# Fitting a minibinder to an Endozoicomonas protein

The surface this binder covered was a stretch of beta strands bordered by loops, with aromatic side chains and threonines set among charged residues. It belongs to a carboxypeptidase-like regulatory domain-containing protein from Endozoicomonas, and the sequence used may be just one domain of it.

Target: MSIFDVGKMCTFSKISGVILNNGQPVAGAKIIRETRYEKTFSDQAVTDDNGYFEMPALFVRSIAKFLPMEFGAWQSMKIVLDGTEHKIWGATKTSKEENSESKGKPLIVTCDLSDDEQVFQVSGETFFTKCKWDVEKDEPLFSDGVYFDDQIKDDNSEDVN

Starting minibinder, 63 residues: MSRVEEFISKLEDLAERTRNPDLRYAILNAIQFLKRKRKRGDFSPNFRDFIEFKIEEFEERVQ

Modelled complex:
């Protein structure tokens, strides 16, 4: 690592993969990616003849990397095709490290525009996405009744430590 | 009410109004996260913006 990497925090990992529509590769689709940490940053890519795209990891520099501060970056991706926008990725990233979205593996996705958006968690962060990748999603702790018996509320005995 | 408690209150309202169980779980997870981190009422401006964006994402989908 060169010295210029000091203090870098990853806001969006390198992402690559294939854009499909109803199972068919979408060539020439414009991908607009945005992240936000203090400022909004945007970049773009265009899918090739096989629907493939690749976008680099994004970073911000801040002394906050070394401070006991909460890190949070907002992530968004959309596809522009024939004048129509298709949101394919909305997520938050609270880890400063690359590849937290994929639990350490390269973030390689397949995103089908015809699919419904899914809502799930990976490492405690919520994803709203049409994309799929090789990752173990968090198990819902609140399914099947535990959800209603263990609702997250303040303790009734707030005056007791 | 601290800013963190305001965020939690808004998320609690959203969790009660949504009928999508996956979305409700995501909202409840966010509430638990904030409750664990709320030792002080203030977050940095960037982190407050981050939480506000997260709430907006939930709001879009509760409708």
């Amino acid at each position: 690592m060169s010295i210029f990497d000091v203090g870098k925090m990853c806001t969006f990992s390198k992402i690559s993969g294939v854009i499909l529509n109803n199972g068919q590769p979408v060539a020439g689709a414009k991908i607009i990616r945005e992240t936000r940490y203090e400022k909004t940053f945007s970049d773009q890519a265009v899918t090739d003849d096989n629907g493939y795209f690749e976008m680099p990891a994004l970073f911000v520099r801040s002394i906050a990397k070394f401070l006991p501060m909460e890190f949070g970056a907002w992530q968004s991706m959309k596809i522009v095709l024939d004048g129509t926008e298709h949101k394919i990725w909305g997520a938050t990233k609270t880890s400063k490290e690359e590849n937290s979205e994929s639990k350490g593996k390269p973030l390689i996705v397949t995103c089908d525009l015809s699919d419904d958006e899914q809502v799930f968690q990976v490492s405690g962060e919520t994803f709203f996405t049409k994309c799929k990748w090789d990752v173990e999603k968090d198990e819902p702790l609140f399914s099947d009744g535990v959800y209603f018996d263990d609702q997250i509320k303040d303790d009734n005995s707030e005056d007791v430590n | 009410m601290s800013r963190v408690e305001e965020f939690i209150s808004k998320l609690e309202d959203l969790a009660e109004r949504t009928r999508n169980p996956d979305l409700r779980y995501a909202i409840l997870n966010a509430i638990q996260f904030l409750k664990r981190k709320r030792k002080r009422g203030d977050f940095s401006p960037n982190f407050r913006d981050f939480i506000e964006f997260k709430i907006e994402e939930f709001e879009e989908r509760v409708q």

Every structure and binding effect here was computed, not measured. The binder met the target with its second and third helices, and each mutant was built on the best design so far, called the working design.

## Helix 2 and the target's strands

In the p.Leu23Arg mutant, binding was predicted to be far weaker than in the working design. Binder Leu23, on helix 2, had rested against target Phe128, and with arginine there the binder could not be placed reliably. A charged group may be a poor replacement for a hydrophobic one here.

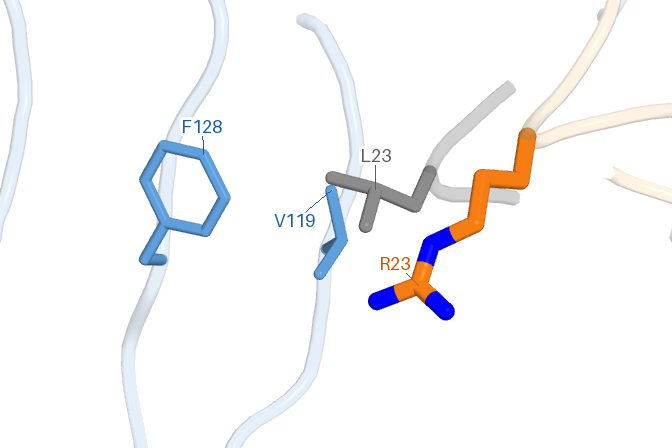
The p.Leu23Arg mutant overlaid on the earlier pose, with the old side chain gray, the new one orange and target Val119 and Phe128 blue. Each close-up shows one of several predicted models, with close polar atoms joined by dashes; only those that persist from model to model count as bonds in the text.

For p.Leu23Ala, expected binding was also far weaker, again with no dependable docked structure. Alanine is nonpolar but short, so the two results suggest that this position needed bulk as well as hydrophobicity, whether to reach target Phe128 or to support the binder's own fold.

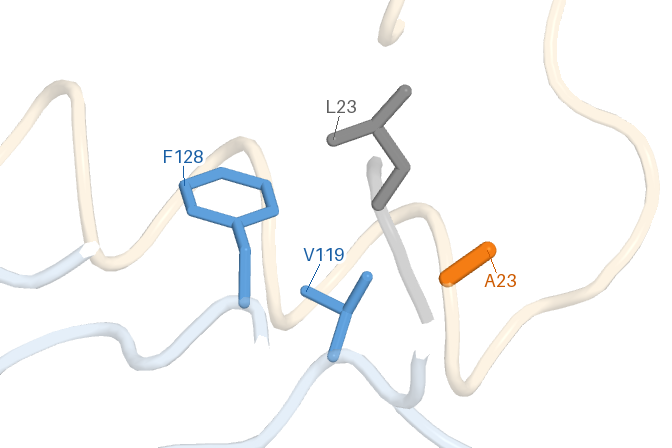
The p.Leu23Ala mutant overlaid on the earlier pose, beside target Val119 and Phe128.

Computed against the working design, p.Ala26His with p.Lys35Trp and p.Phe53Glu was strongly negative for binding. Binder Ala26 had grazed target Val119, Gln121 and Thr126, binder Lys35 had hydrogen-bonded to the backbone of target Ile152, and binder Phe53 had lain against target Arg36 and Trp74. No trustworthy complex emerged, and the blame could not be assigned to any one mutation.

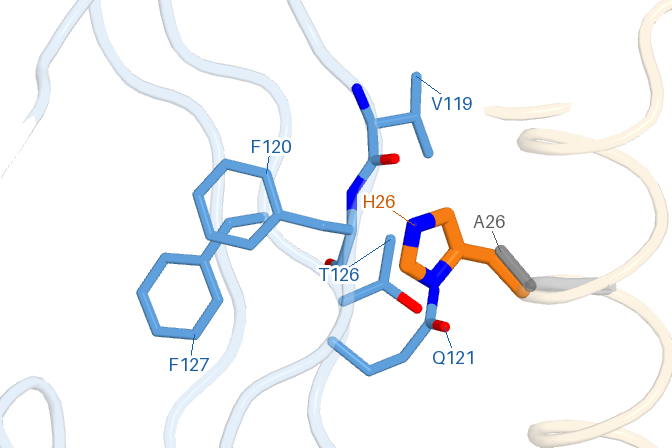
The p.Ala26His site overlaid on the earlier pose, facing target Val119, Gln121 and Thr126.

## Helix 3 and the aromatic patch

After p.Lys54Leu, the modelled interface was plausibly more stable. Binder Lys54 had touched and hydrogen-bonded to target Thr92. Leucine gave up the bond, kept the contact and also reached target Phe128, while binder Leu23 eased away from that ring. A nonpolar side chain probably suited this patch better than a charged one. This became the working design.

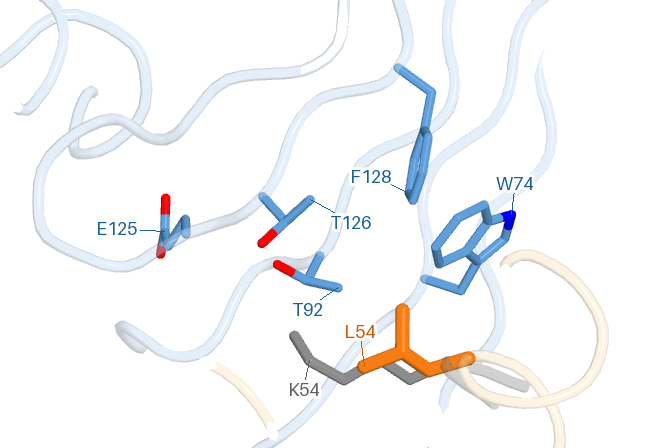
The p.Lys54Leu site among target Trp74, Thr92, Thr126 and Phe128.

Computationally, the binder carrying p.Phe53Gln bound favorably compared with the working design. Phenylalanine had contacted target Arg36 and Trp74, whereas glutamine kept only the tryptophan. The lost contact does not explain the gain, though a slimmer, flexible side chain may have fitted more easily. The mutation was carried forward.

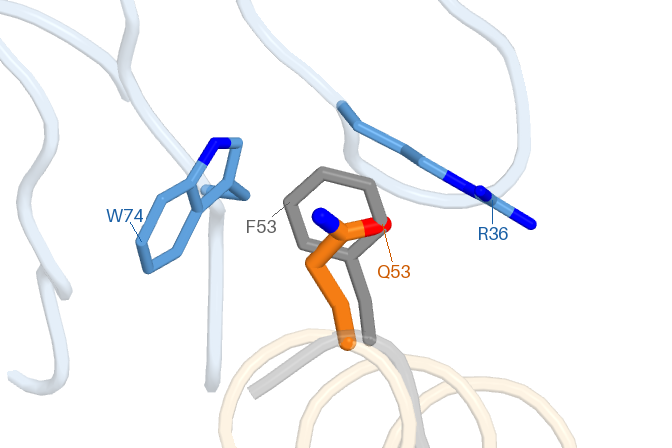
The p.Phe53Gln site beside target Arg36 and Trp74.

## The target's loops and the rim

In the p.Asn46Ser mutant, predicted binding was about as strong as before. Binder Asn46, early in helix 3, had touched target Tyr37 and Glu38 and hydrogen-bonded to the latter's backbone. The binder moved and serine kept only the Glu38 contact, suggesting that the hydrogen bond was dispensable. Asparagine stayed.

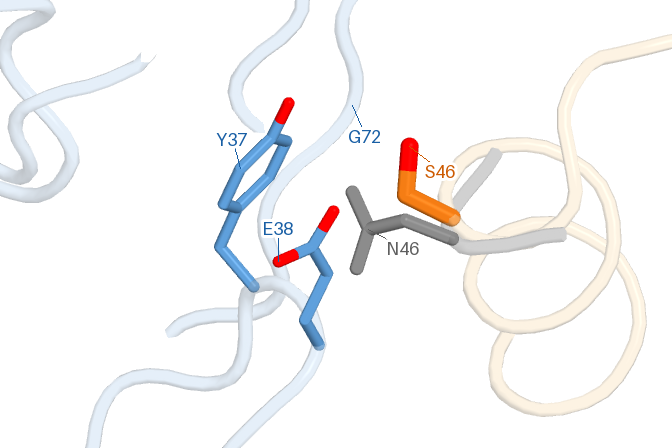
The p.Asn46Ser site with target Tyr37, Glu38 and Gly72.

For p.Glu16Asp with p.Asp22Leu and p.Asn29Leu, expected binding was weaker than the working design's. Binder position 16 remained outside the interface, while position 22 loosened its contact with target Val119. Position 29 traded a hydrogen bond to the backbone of target Gly124 for contact with target Gln121. The binder also resettled, bringing its Arg61 near the likewise positive target Lys87. These effects could not be separated.

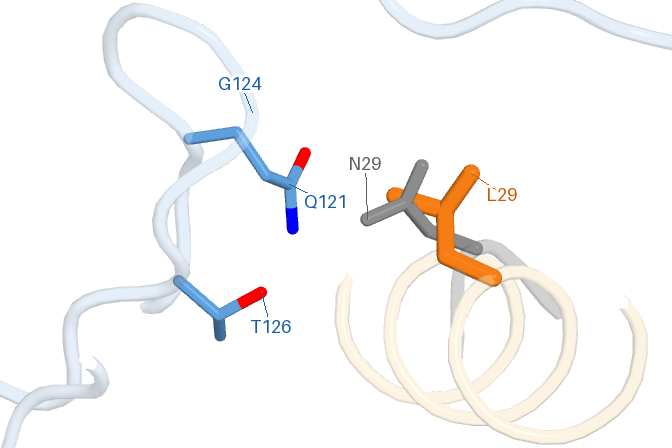
The p.Asn29Leu site near target Gln121, Gly124 and Thr126.

The computed effect of p.Phe47Arg on binding was negative. Binder Phe47, on helix 3, had lain along target Glu70, Phe71 and Gly72. Arginine retained only Glu70, and the displaced binder lost the contacts between its Asn46 and target Glu38. This loop apparently preferred a broad ring, even with an acidic residue available to pair with arginine.

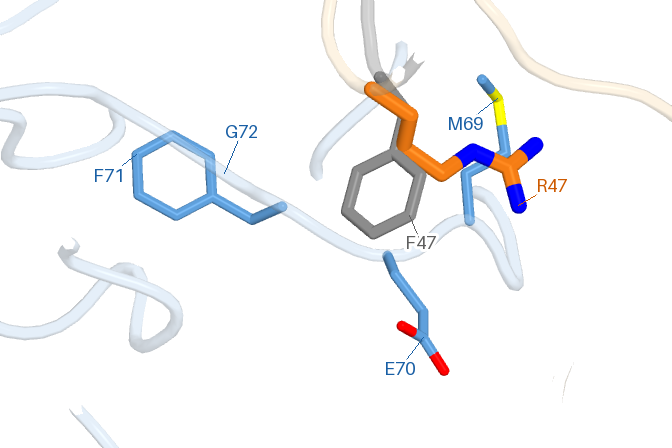
The p.Phe47Arg site along target Met69, Glu70, Phe71 and Gly72.

After p.Glu12Lys, the modelled interface was plausibly as stable as before. Neither side chain at this helix 1 position made a lasting target contact, which probably explains why reversing the charge mattered little. Binder Tyr25 lost touch with target Leu141 at no evident cost. The mutation was not kept.

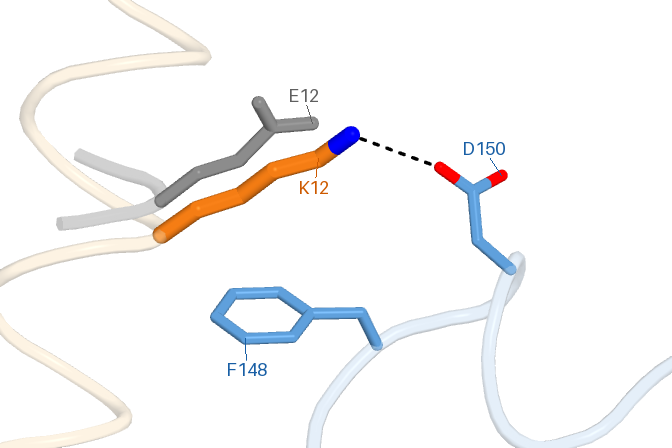
The p.Glu12Lys site with target Phe148 and Asp150.

## The face shared by helices 2 and 3

Computationally, the binder carrying p.Leu23Tyr, p.Glu57Asp and p.Phe58Leu bound far less favorably than the working design. Binder Tyr23 pressed against target Val119, which binder Asp22 no longer did. On helix 3, Asp57 still met target Trp74 and Phe128, and Leu58 still met that phenylalanine, but binder Glu60 lost its salt bridge to target Lys87. The earlier sensitivity of position 23 made tyrosine a suspect, without proving it responsible.

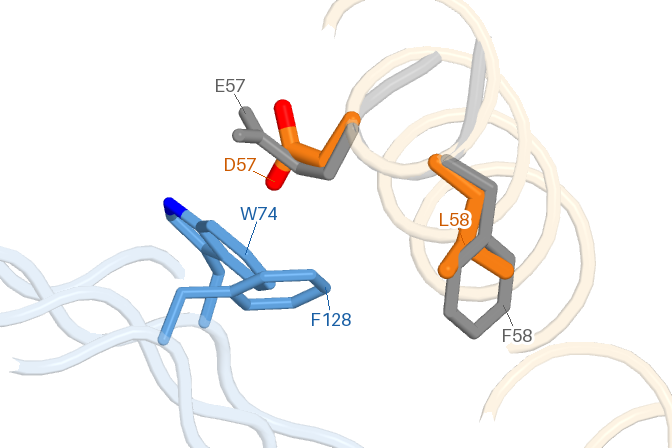
The p.Glu57Asp and p.Phe58Leu sites beside target Trp74 and Phe128.

In the mutant combining p.Glu12Asp, p.Leu28Met and p.Phe50Tyr, predicted binding was weaker. Binder position 12 stayed clear of the target, position 28 kept target Tyr147 but lost Phe142, and position 50 kept target Gly72, Thr92 and Thr94 but lost Ala73. Tyrosine's hydroxyl may have been awkward there, although the methionine or the accompanying movement of the binder could equally have mattered.

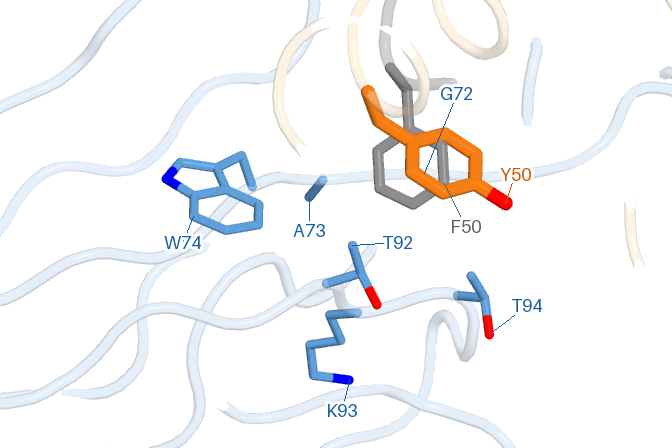
The p.Phe50Tyr site among target Gly72, Ala73, Thr92 and Thr94.

For p.Ala26Ser, binding was expected to be weaker than the working design's. Where alanine had only skimmed the target, serine hydrogen-bonded to target Gln121. The binder repositioned and gained some contacts, but its Asp22 left target Val119 and its Tyr25 left target Leu141. A new hydrogen bond may not repay the cost of stripping water from a hydroxyl and disturbing its neighbors.

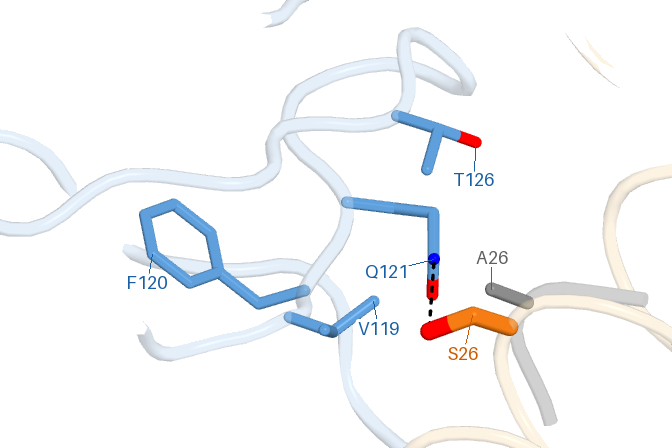
The p.Ala26Ser site facing target Val119, Phe120, Gln121 and Thr126.

The modelled interface after p.Asn29Ile was plausibly as stable as before. The hydrogen bond from binder Asn29 to the backbone of target Gly124 gave way to a glancing contact with target Leu141, and the binder adjusted its position. That bond therefore seemed inessential. The working design was unchanged.

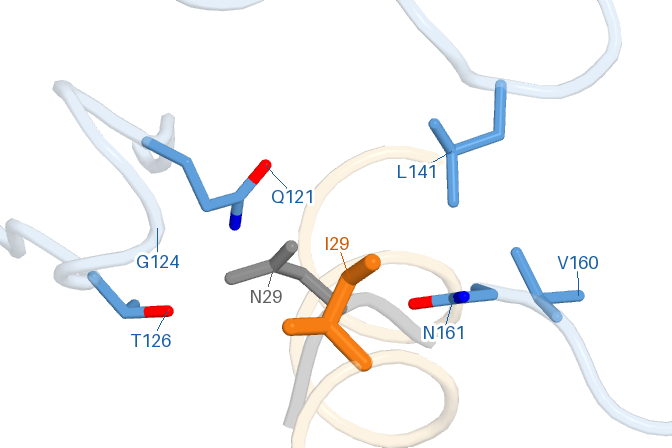
The p.Asn29Ile site near target Gln121, Gly124, Thr126 and Leu141.

Computationally, the binder carrying p.Phe58Met bound comparably to the working design. Methionine preserved the contact with target Phe128, although the binder moved and its Glu57 slipped off that ring. Position 58 appeared able to do its job without being aromatic, but phenylalanine was retained.

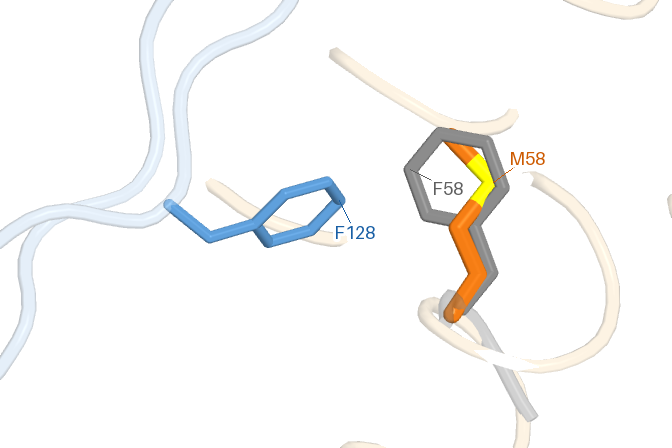
The p.Phe58Met site against target Phe128.

In the mutant combining p.Tyr25Asn, p.Phe43Ile and p.Phe50Met, predicted binding was stronger. Binder Tyr25 had spread across target Gln121 and the loop from Glu139 to Phe142, hydrogen-bonding to the Glu139 backbone. The smaller asparagine kept target Pro140 and formed hydrogen bonds to target Gln121 and the Leu141 backbone. Ile43, in the binder's loop, brushed target Glu70 where phenylalanine had made no stable contact. Binder Met50 preserved the contacts with target Gly72, Ala73, Thr92 and Thr94.

As the binder resettled, its Asn29 reached target Gln121 and Leu141, and its Ser44 bonded to the backbone of target Glu70. The new polar network may have helped, but no mutation was tested alone. All three entered the working design.

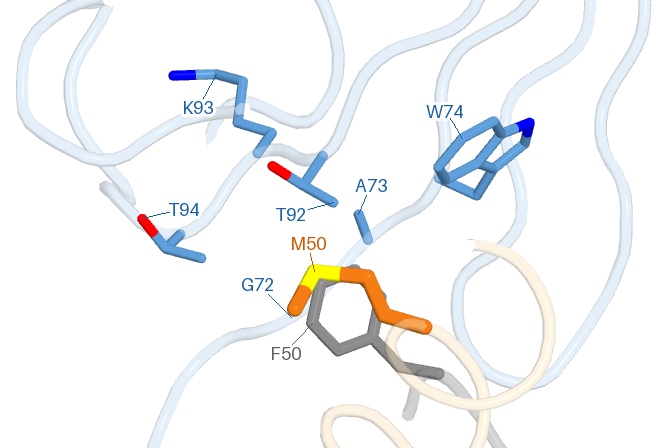
The p.Phe50Met site among target Gly72, Ala73, Thr92 and Thr94.

For p.Lys35Glu with p.Leu54Tyr and p.Glu57Leu, expected binding was far weaker than the new working design's. Binder position 35 lost its faint contact with target Asp154, while binder Leu57 still met target Trp74 and Phe128. In the altered docking, binder Tyr54 hydrogen-bonded to target Thr126 but lost leucine's contacts with target Trp74 and Thr92. The ring may have been too bulky, though either charge change could also have contributed.

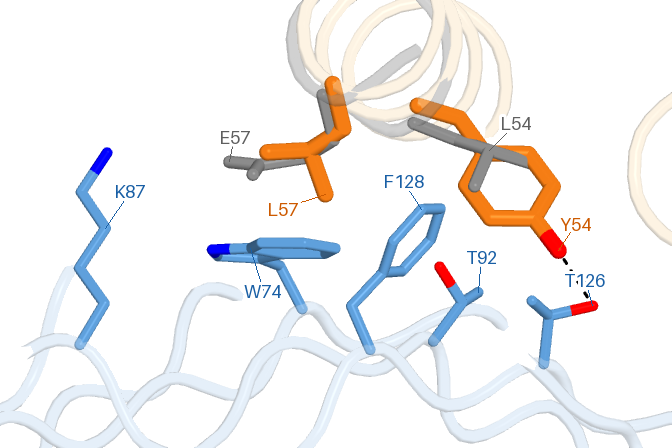
The p.Leu54Tyr and p.Glu57Leu sites with target Trp74, Thr92, Thr126 and Phe128.

Computed against the working design, p.Lys39Glu with p.Gln53Met and p.Phe58Leu was flat for binding. Binder position 39, on helix 2, lost contact with target Asp155. Binder Met53 stayed against target Trp74 and binder Leu58 against target Phe128, consistent with some latitude at both sites. None of the mutations was adopted.

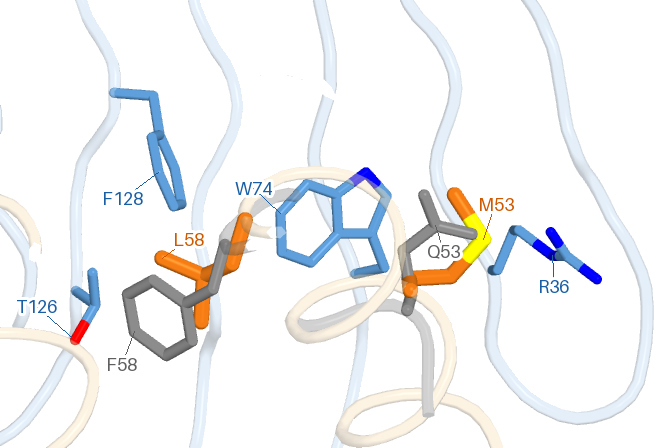
The p.Gln53Met and p.Phe58Leu sites with target Arg36, Trp74, Thr126 and Phe128.

## The binder's loop and the start of helix 3

After p.Asp42Glu, the modelled interface was plausibly as stable as before. Binder Asp42 had only grazed target Glu70, and glutamate made no persistent contact, although binder Ser44 picked up target Met69. This loop position probably contributed little, and aspartate stayed.

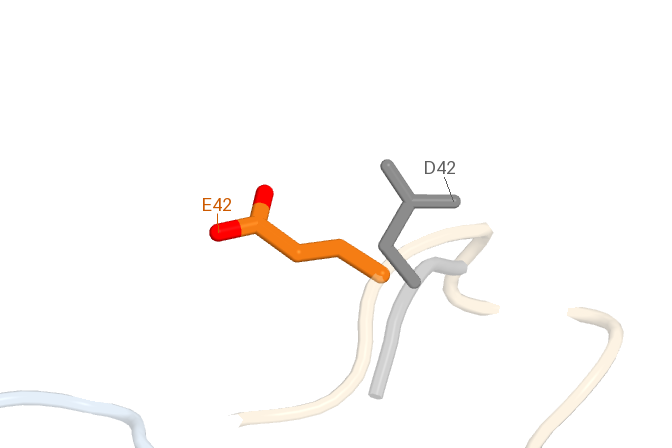
The p.Asp42Glu site, with no target residue close enough to draw.

Computationally, p.Asn46Ser, now made in the updated working design, gave comparable binding. Serine kept the contact with target Tyr37 and hydrogen-bonded to the backbone of target Gly72 instead of Glu38. Either small polar side chain seemed adequate, and the working design kept asparagine.

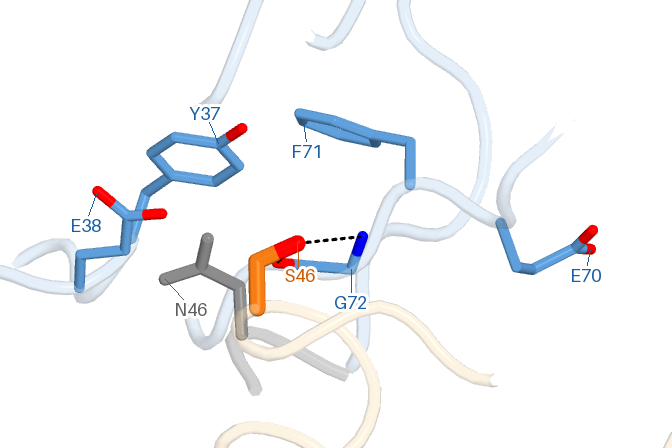
The p.Asn46Ser site with target Tyr37, Glu38, Glu70, Phe71 and Gly72.

## The whole interface

The best design carried p.Tyr25Asn, p.Phe43Ile, p.Phe50Met, p.Phe53Gln and p.Lys54Leu. It was predicted to bind far better than the starting design, and its interface was modelled with confidence.

Final sequence: MSRVEEFISKLEDLAERTRNPDLRNAILNAIQFLKRKRKRGDISPNFRDMIEQLIEEFEERVQ

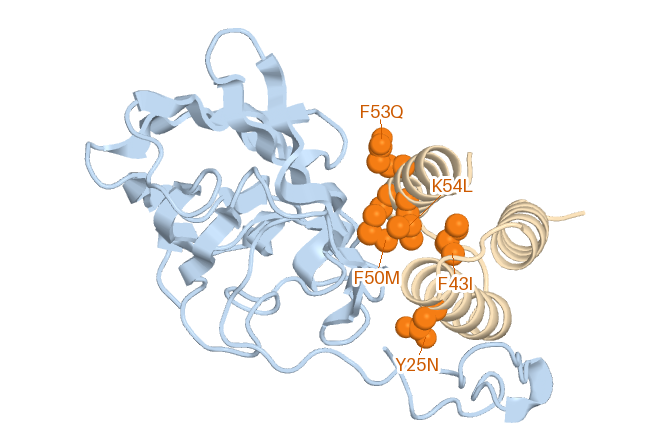
The final complex, with the target pale blue, the binder pale orange and the side chains that differ from the start as orange spheres.

The predictions favored a helix 3 fitted closely to target Trp74, Thr92 and Phe128. The clearest preferences, each tested alone, were leucine over lysine at binder position 54, glutamine over phenylalanine at 53, and phenylalanine over arginine at 47. Position 58 tolerated other nonpolar side chains, and 46 accepted asparagine or serine. Binder Met50 covered the patch around target Ala73, while binder Glu60 and Arg61 formed salt bridges with target Lys87 and Glu117, respectively.

On helix 2, the predictions favored keeping Leu23 and the small, nonpolar Ala26. Binder Leu28 lay against target Phe142 and Tyr147, and binder Asn25 supplied hydrogen bonds to target Gln121 and Leu141, although the binder's Asn25, Ile43 and Met50 were supported only as a set.

The substitutions to avoid, by these calculations, were arginine or alanine at binder position 23, serine at 26 and arginine at 47. Tyrosine at 23, 50 or 54 was also suspect, though it was only tried alongside other mutations. Single changes at the peripheral positions 12 and 42 offered no predicted gain.